Biochemist: Which surface of acyl-CoA-binding protein does this 93-residue minibinder cover?

The target sequence is MTTFEEAAQKVKEFTKKPSNDELLSLYGLYKQGTDGDCNISEPWAVQVEAKAKYNAWNALKGTSKEDAKAKYVALYEQLATKYA

The binder starts as SLKLQKRIVKKILRRLIRKLTNLIKDPNATASQAKTVINQILDLVDNADDVIADADDEAGEDGEDLQALLGRLYIIIKMAFKKFGIQFDIHST

Computed backbone of the complex, before any changes:
């Protein structure tokens, strides 16, 4: 079984590039799992990448850190079949 | 003055919009070239956020206010990400 910390490290080691949507899903779950509910101000729309990252994290408001970490590991395992 | 600062920011943003638009149209343009211009735009917005956030703006002689320019920037930046396959960086925090 892969721990959250192991999954996060292995995501950095993917040999193929996931889509931006897949990266954002990983990002949101990582931030929710480590920091909890989104607590930053919404970025300006012209900051396209920052705004997408904010939206992905903020959409998970209310998800416990434990659940977010479990979902991160599940998503990693799914993506590893394609990108590891 | 704030009015002068807004005029300067708008002038620079229009120049950067032209640059990025030309890269999108150029079949030989690279993702690296597009990222350079996008970073210049983001740096300007970040350094002038108080000028940009000020609601008291005039359309001026050119007929376009700062919010309209920001709207055009948003569309152009999205087009560049798509055209050049620019990947988000989720590891840099």
């Amino acid at each position: 079984m892969t721990t959250f910390e192991e999954a996060a490290q292995k995501v950095k080691e993917f040999t193929k590039k996931p889509s931006n949507d897949e990266l954002l899903s990983l990002y949101g779950l990582y931030k929710q799992g480590t920091d909890g509910d989104c607590n930053i101000s919404e970025p300006w729309a012209v900051q396209v990448e920052a705004k997408a990252k904010y939206n992905a994290w903020n959409a998970l408001k209310g998800t416990s850190k434990e659940d977010a970490k479990a979902k991160y590991v599940a998503l990693y395992e799914q993506l590893a079949t394609k990108y590891a | 003055s704030l009015k002068l600062q807004k005029r300067i920011v708008k002038k620079i943003l229009r120049r950067l919009i032209r640059k990025l638009t030309n890269l999108i149209k150029d079949p030989n343009a690279t993702a690296s070239q597009a990222k350079t211009v996008i970073n210049q735009i983001l740096d300007l917005v970040d350094n002038a956020d108080d000028v940009i956030a000020d609601a008291d703006d005039e359309a001026g002689e050119d007929g376009e206010d700062l919010q309209a320019l920001l709207g055009r920037l948003y569309i152009i930046i999205k087009m560049a990400f798509k055209k050049f396959g620019i990947q988000f960086d989720i590891h840099s925090t």

Structural biologist: It covers two patches. Binder helices 2 and 3 lie against the target loop from W44 to Q47 and the adjoining V48. The binder's C-terminal tail runs across a mostly helical surface, where its F88 meets target N20, L24, E49 and A52, and its I90 meets target L23, L26 and Y27. All structures and outcomes here are computed predictions, not measurements.

Biochemist: What does L73G+T93D do?

Structural biologist: Predicted binding is much stronger, and this variant becomes the parent sequence, the base for further edits. At the binder's tip, T93 only grazes target Y27 and K53, whereas D93 packs against Y27 and hydrogen-bonds to it. Binder position 73 hardly reaches target V46 either way, but helix 2 gains contacts with target W44 and Q47. A carboxylate plausibly suits a site with tyrosine and lysine, though either edit could be responsible.

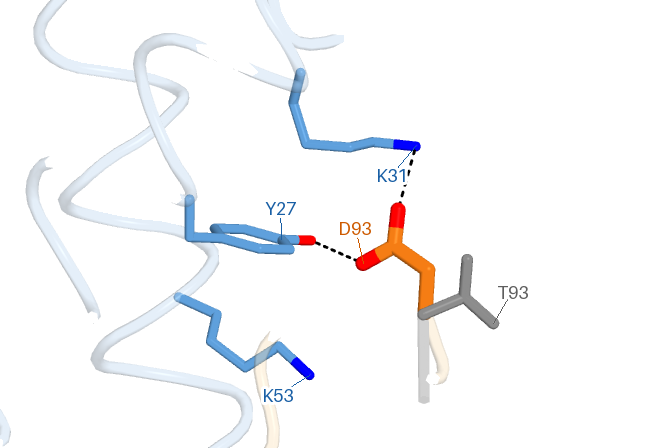
Binder T93D beside target Y27, K31 and K53, with the old side chain gray, the new one orange and target residues blue. In every panel, a dashed line is a polar contact in that particular model; the text follows the consensus of the predictions, so the two can differ.

Biochemist: How about V45I+I52S, in helix 2?

Structural biologist: It scores below the parent sequence. Binder I52 rests against target W44, and the small, polar serine gives that up. Binder I45 keeps target W44 and V46 but loses Q47, while binder D46 and D49 lose their hydrogen bonds to the same loop. A looser hold there is the likely cost.

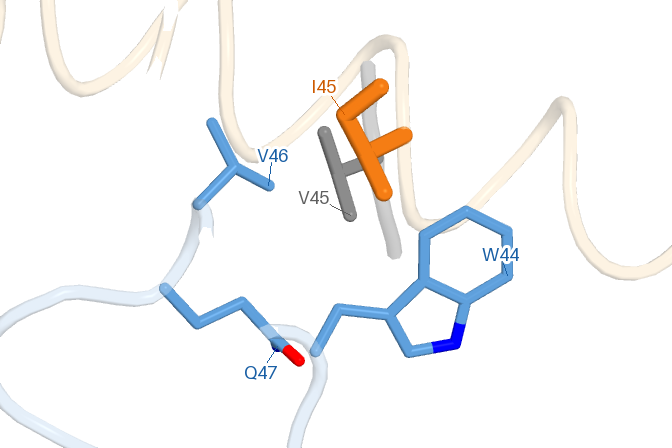
Binder V45I with target W44, V46 and Q47.

Biochemist: And K78F+H91E?

Structural biologist: That pair is expected to reduce affinity. In helix 3, K78 lies against target V48, which phenylalanine only brushes despite being more hydrophobic. In the tail, E91 keeps the histidine's contact with target K12 but loses V11. Any charge attraction apparently fails to repay the lost packing.

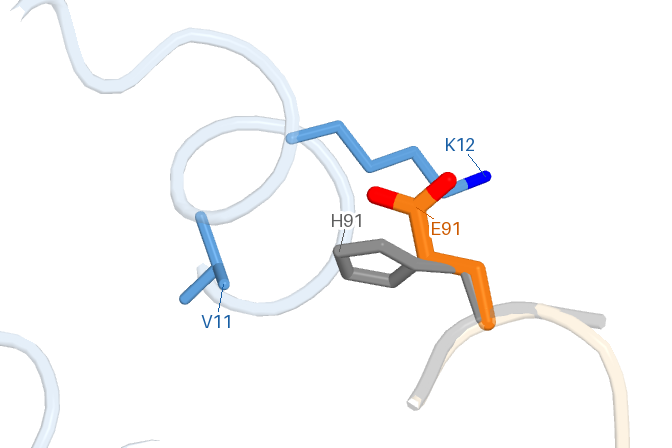
Binder H91E near target V11 and K12.

Biochemist: What happens with Y74A+F81Y, in helix 3?

Structural biologist: The variant scores above the parent sequence and replaces it. Binder F81 scarcely reaches target E49, but tyrosine adds a hydroxyl and forms a hydrogen bond with it. Binder A74 keeps target A45 while giving up V46 and V48. The new bond may outweigh that loss, or removing the bulky ring may itself help.

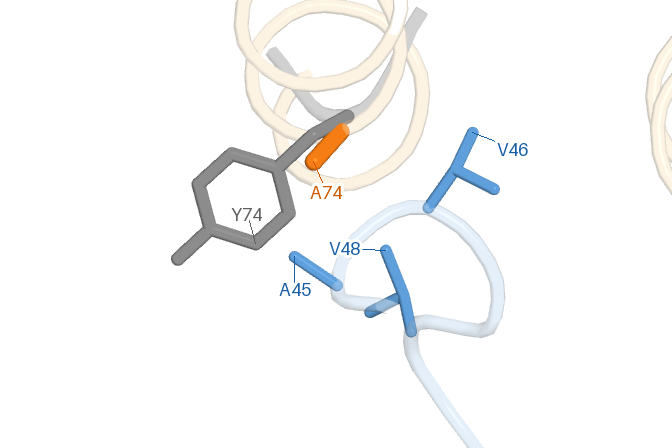
Binder Y74A facing target A45, V46 and V48.

Biochemist: Where does I41K+L42F land?

Structural biologist: Predicted binding is weaker. In helix 2, K41 loses a marginal contact with target V46, and position 42 switches from target Q47 to V46. Binder V45 also loses its packing on that loop, suggesting that the edits disturb how the helix sits.

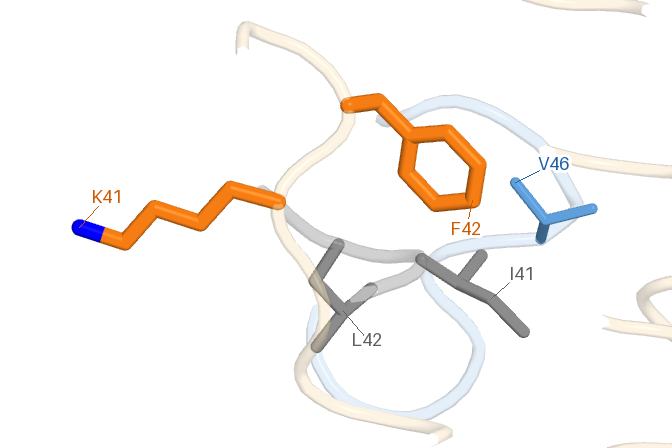
Binder I41K+L42F near target V46, with the old binder laid onto the new pose.

Biochemist: What about V45R+A74L?

Structural biologist: It is expected to hurt badly. Binder V45 touches target W44, V46 and Q47, but arginine retains only W44, and binder L74 merely skims target A45 and V48. Binder D46, D49 and A53 lose loop contacts too. A long, charged side chain probably fits poorly in the valine's place.

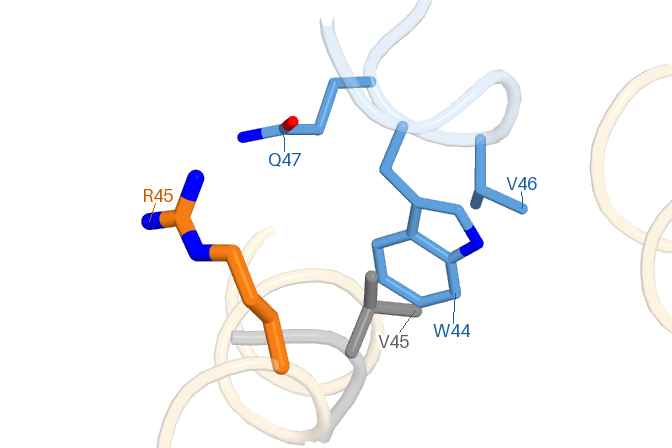
Binder V45R against target W44, V46 and Q47.

Biochemist: How does I12K+H91Y compare?

Structural biologist: It scores about level with the parent sequence, which stays. Position 12, in binder helix 1, has no lasting target contact with either side chain. Binder Y91 adds target V11 to the existing K12 contact, without evident benefit.

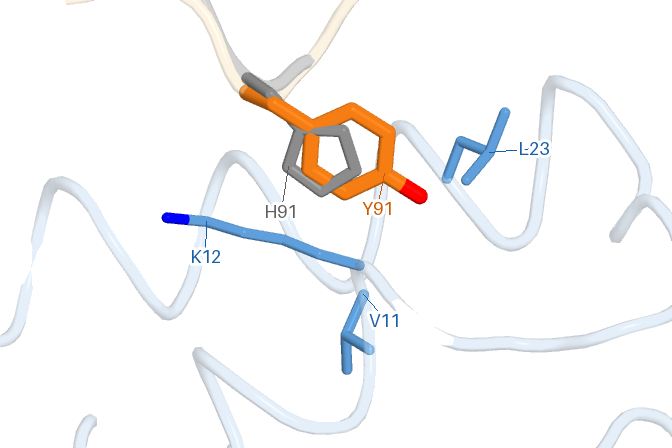
Binder H91Y with target V11, K12 and L23.

Biochemist: And I86L+I90M, in the tail?

Structural biologist: These edits are expected to reduce affinity. Binder position 86 keeps its backbone hydrogen bond to target N20. Binder M90 retains target L23 and Y27 but trades L26 for L24 and K53. Branched isoleucine may fit this patch better than flexible methionine, although the contacts don't settle it.

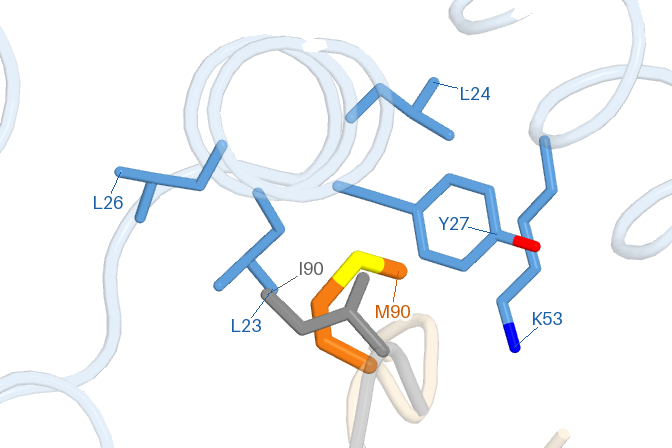
Binder I90M among target L23, L24, L26, Y27 and K53.

Biochemist: What comes of A53G+F88P?

Structural biologist: Predicted binding is far weaker. Of binder F88's partners, proline keeps only target E49. It lacks both the aromatic ring and a backbone NH, and the hydrogen bond to target N20 disappears, as do those made by binder I86 and Q87. In helix 2, G53 also has little contact left with target W44, so both patches may suffer.

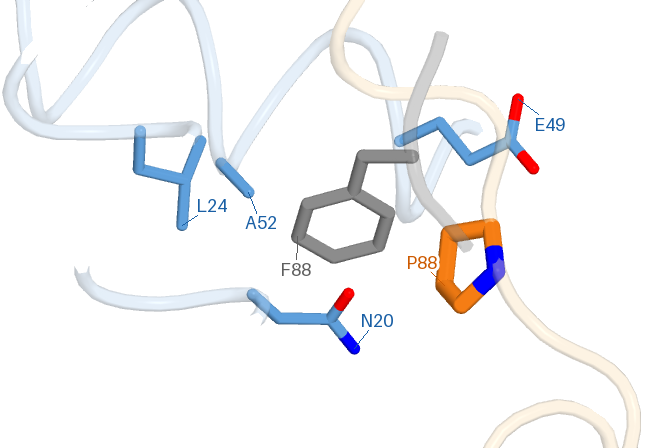
Binder F88P with target N20, L24, E49 and A52.

Biochemist: What is the prediction for G73Y+F88R?

Structural biologist: This variant scores far below the parent sequence. It cannot be placed reliably on the target, so its contacts are unknown. Arginine would put charge where binder F88 meets the nonpolar target L24 and A52, and tyrosine adds bulk to helix 3 near target V46. Either could be disruptive.

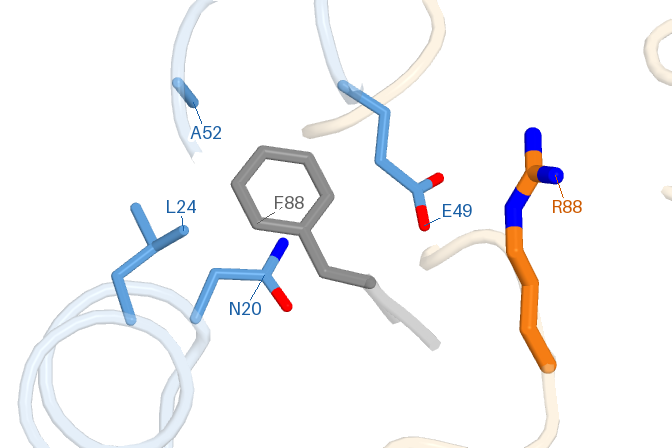
Binder F88R near target N20, L24, E49 and A52, with the variant laid onto the earlier design's pose.

Biochemist: How about L42N+A74K?

Structural biologist: The pair is expected to enhance affinity, and both edits enter the parent sequence. Binder K74 reaches target V46 as well as the A45 that alanine touches, probably using lysine's hydrocarbon stem. Binder N42 largely withdraws from target Q47, while binder D49 and Y81 gain packing on target W44 and E49, respectively. The credit can't be divided between the edits.

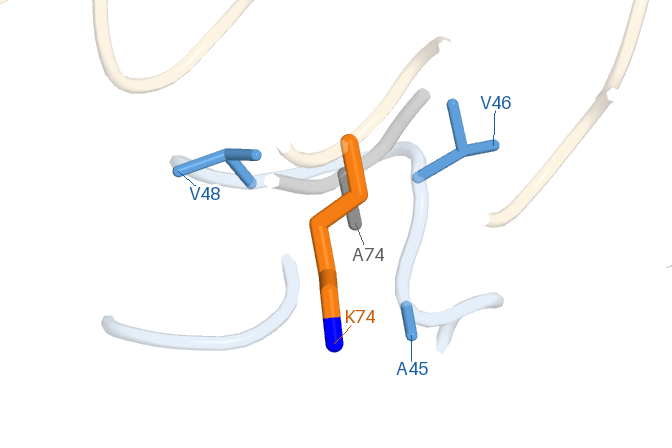
Binder A74K beside target A45, V46 and V48.

Biochemist: What does V45A+D46Y do?

Structural biologist: Predicted binding is essentially unchanged, so the parent sequence stands. Binder A45 keeps only target Q47, and binder Y46 loses aspartate's hydrogen bond to it. Binder K74 also lets go of target V46, and binder D93 of target Y27. The contacts don't explain this tolerance, which warns against calling any of them essential.

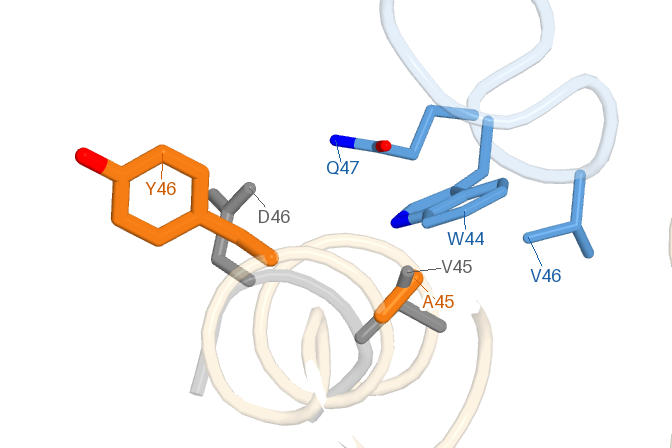
Binder V45A+D46Y along target W44, V46 and Q47.

Biochemist: And N42R+Y81H?

Structural biologist: That is expected to hurt. Binder position 42 remains at the fringe, while H81 loses tyrosine's hydrogen bond and close packing with target E49. Histidine may simply be too short to reach the carboxylate.

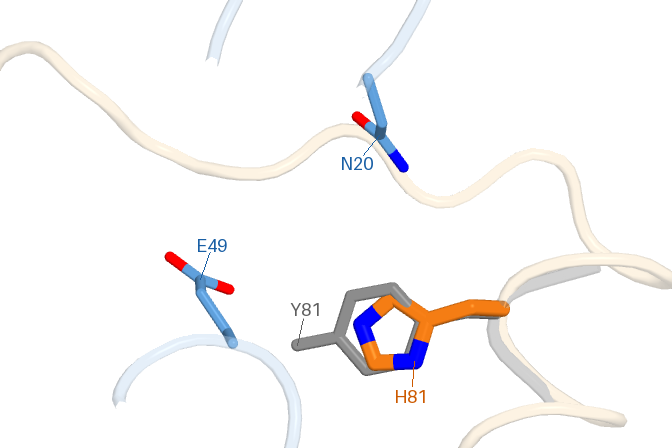
Binder Y81H near target N20 and E49.

Biochemist: How does K74L+Y81Q fare?

Structural biologist: It scores below the parent sequence. Binder L74 touches target A45 and V46 just as lysine does, but binder Q81 leaves target E49 for V48. That again points toward the tyrosine, though losing lysine's charge could also matter.

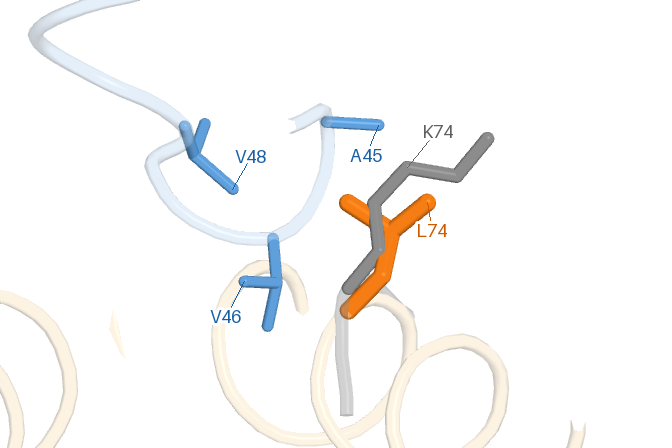
Binder K74L with target A45, V46 and V48.

Biochemist: What about D89F+I90F?

Structural biologist: Affinity is expected to be greatly reduced. Binder F89 keeps the backbone hydrogen bonds to target E49 and K53, and binder F90 even adds target V11, but binder D93 loses its salt bridge with target K53. Those changes hardly explain so large a drop. Crowding by the rings or the loss of negative charge near that lysine might contribute.

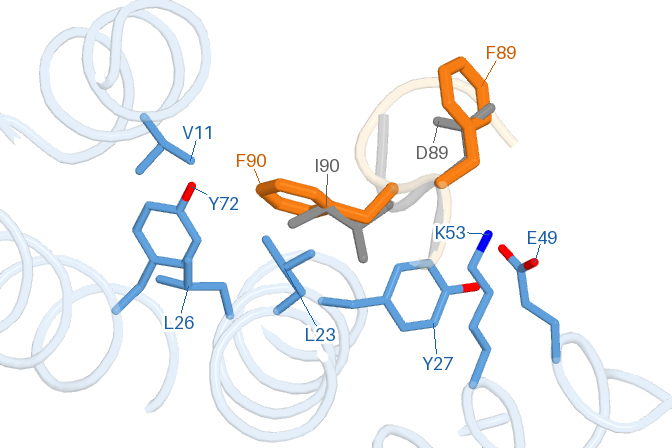
Binder D89F+I90F among target V11, L23, L26, Y27, E49, K53 and Y72.

Biochemist: What happens with Y81H+D89R?

Structural biologist: Weaker binding is predicted. Binder H81 comes away from target E49 altogether. Binder R89 preserves the backbone hydrogen bonds but reverses the charge near target K53, which may add repulsion.

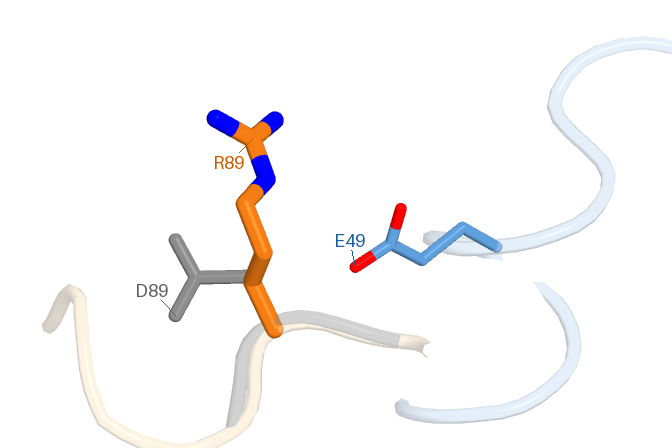
Binder D89R beside target E49.

Biochemist: And G73Y+D89T?

Structural biologist: These edits are expected to hurt. Binder Y73, like glycine, only grazes target V46, and binder T89 keeps the backbone bonds. Packing around the target loop shifts, and binder D93 loses target Y27. Added bulk or lost charge could be responsible, but the contacts give no clear answer.

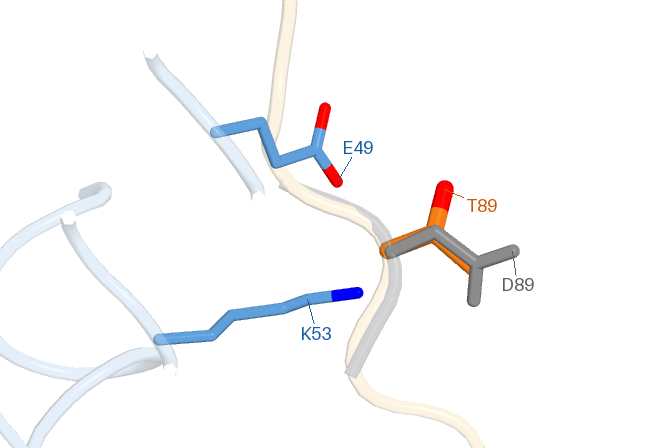
Binder D89T with target E49 and K53.

Biochemist: Which design comes out best overall?

Structural biologist: The one carrying L42N+L73G+Y74K+F81Y+T93D, which scores far above the start and has a confidently predicted interface.

Its sequence is SLKLQKRIVKKILRRLIRKLTNLIKDPNATASQAKTVINQINDLVDNADDVIADADDEAGEDGEDLQALLGRGKIIIKMAYKKFGIQFDIHSD

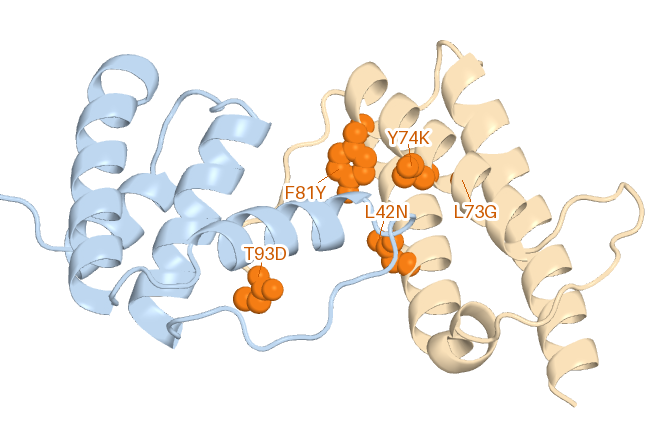
The whole final complex, with the target pale blue, the binder pale orange and side chains that differ from the start as orange spheres.

Biochemist: So what does this target want from a binder?

Structural biologist: Since the edits come in pairs, each preference is an inference. In the binder's tail, the predictions favor aromatic F88 against target L24 and A52, branched I90 against target L23, L26 and Y27, and aspartates at 89 and 93 near target K53. They also favor keeping the tail's backbone hydrogen bonds to target N20.

On the binder's helices, they favor Y81 for its hydrogen bond to target E49, lysine at 74 alongside asparagine at 42, and glycine at 73. Around target W44, they favor a small nonpolar residue at binder position 45, supported by binder I52 and A53 and a hydrogen bond from binder D49.

The binder changes they disfavor are proline or arginine at 88, arginine at 45, shorter polar residues at 81, tyrosine at 73, and paired phenylalanines at 89 and 90.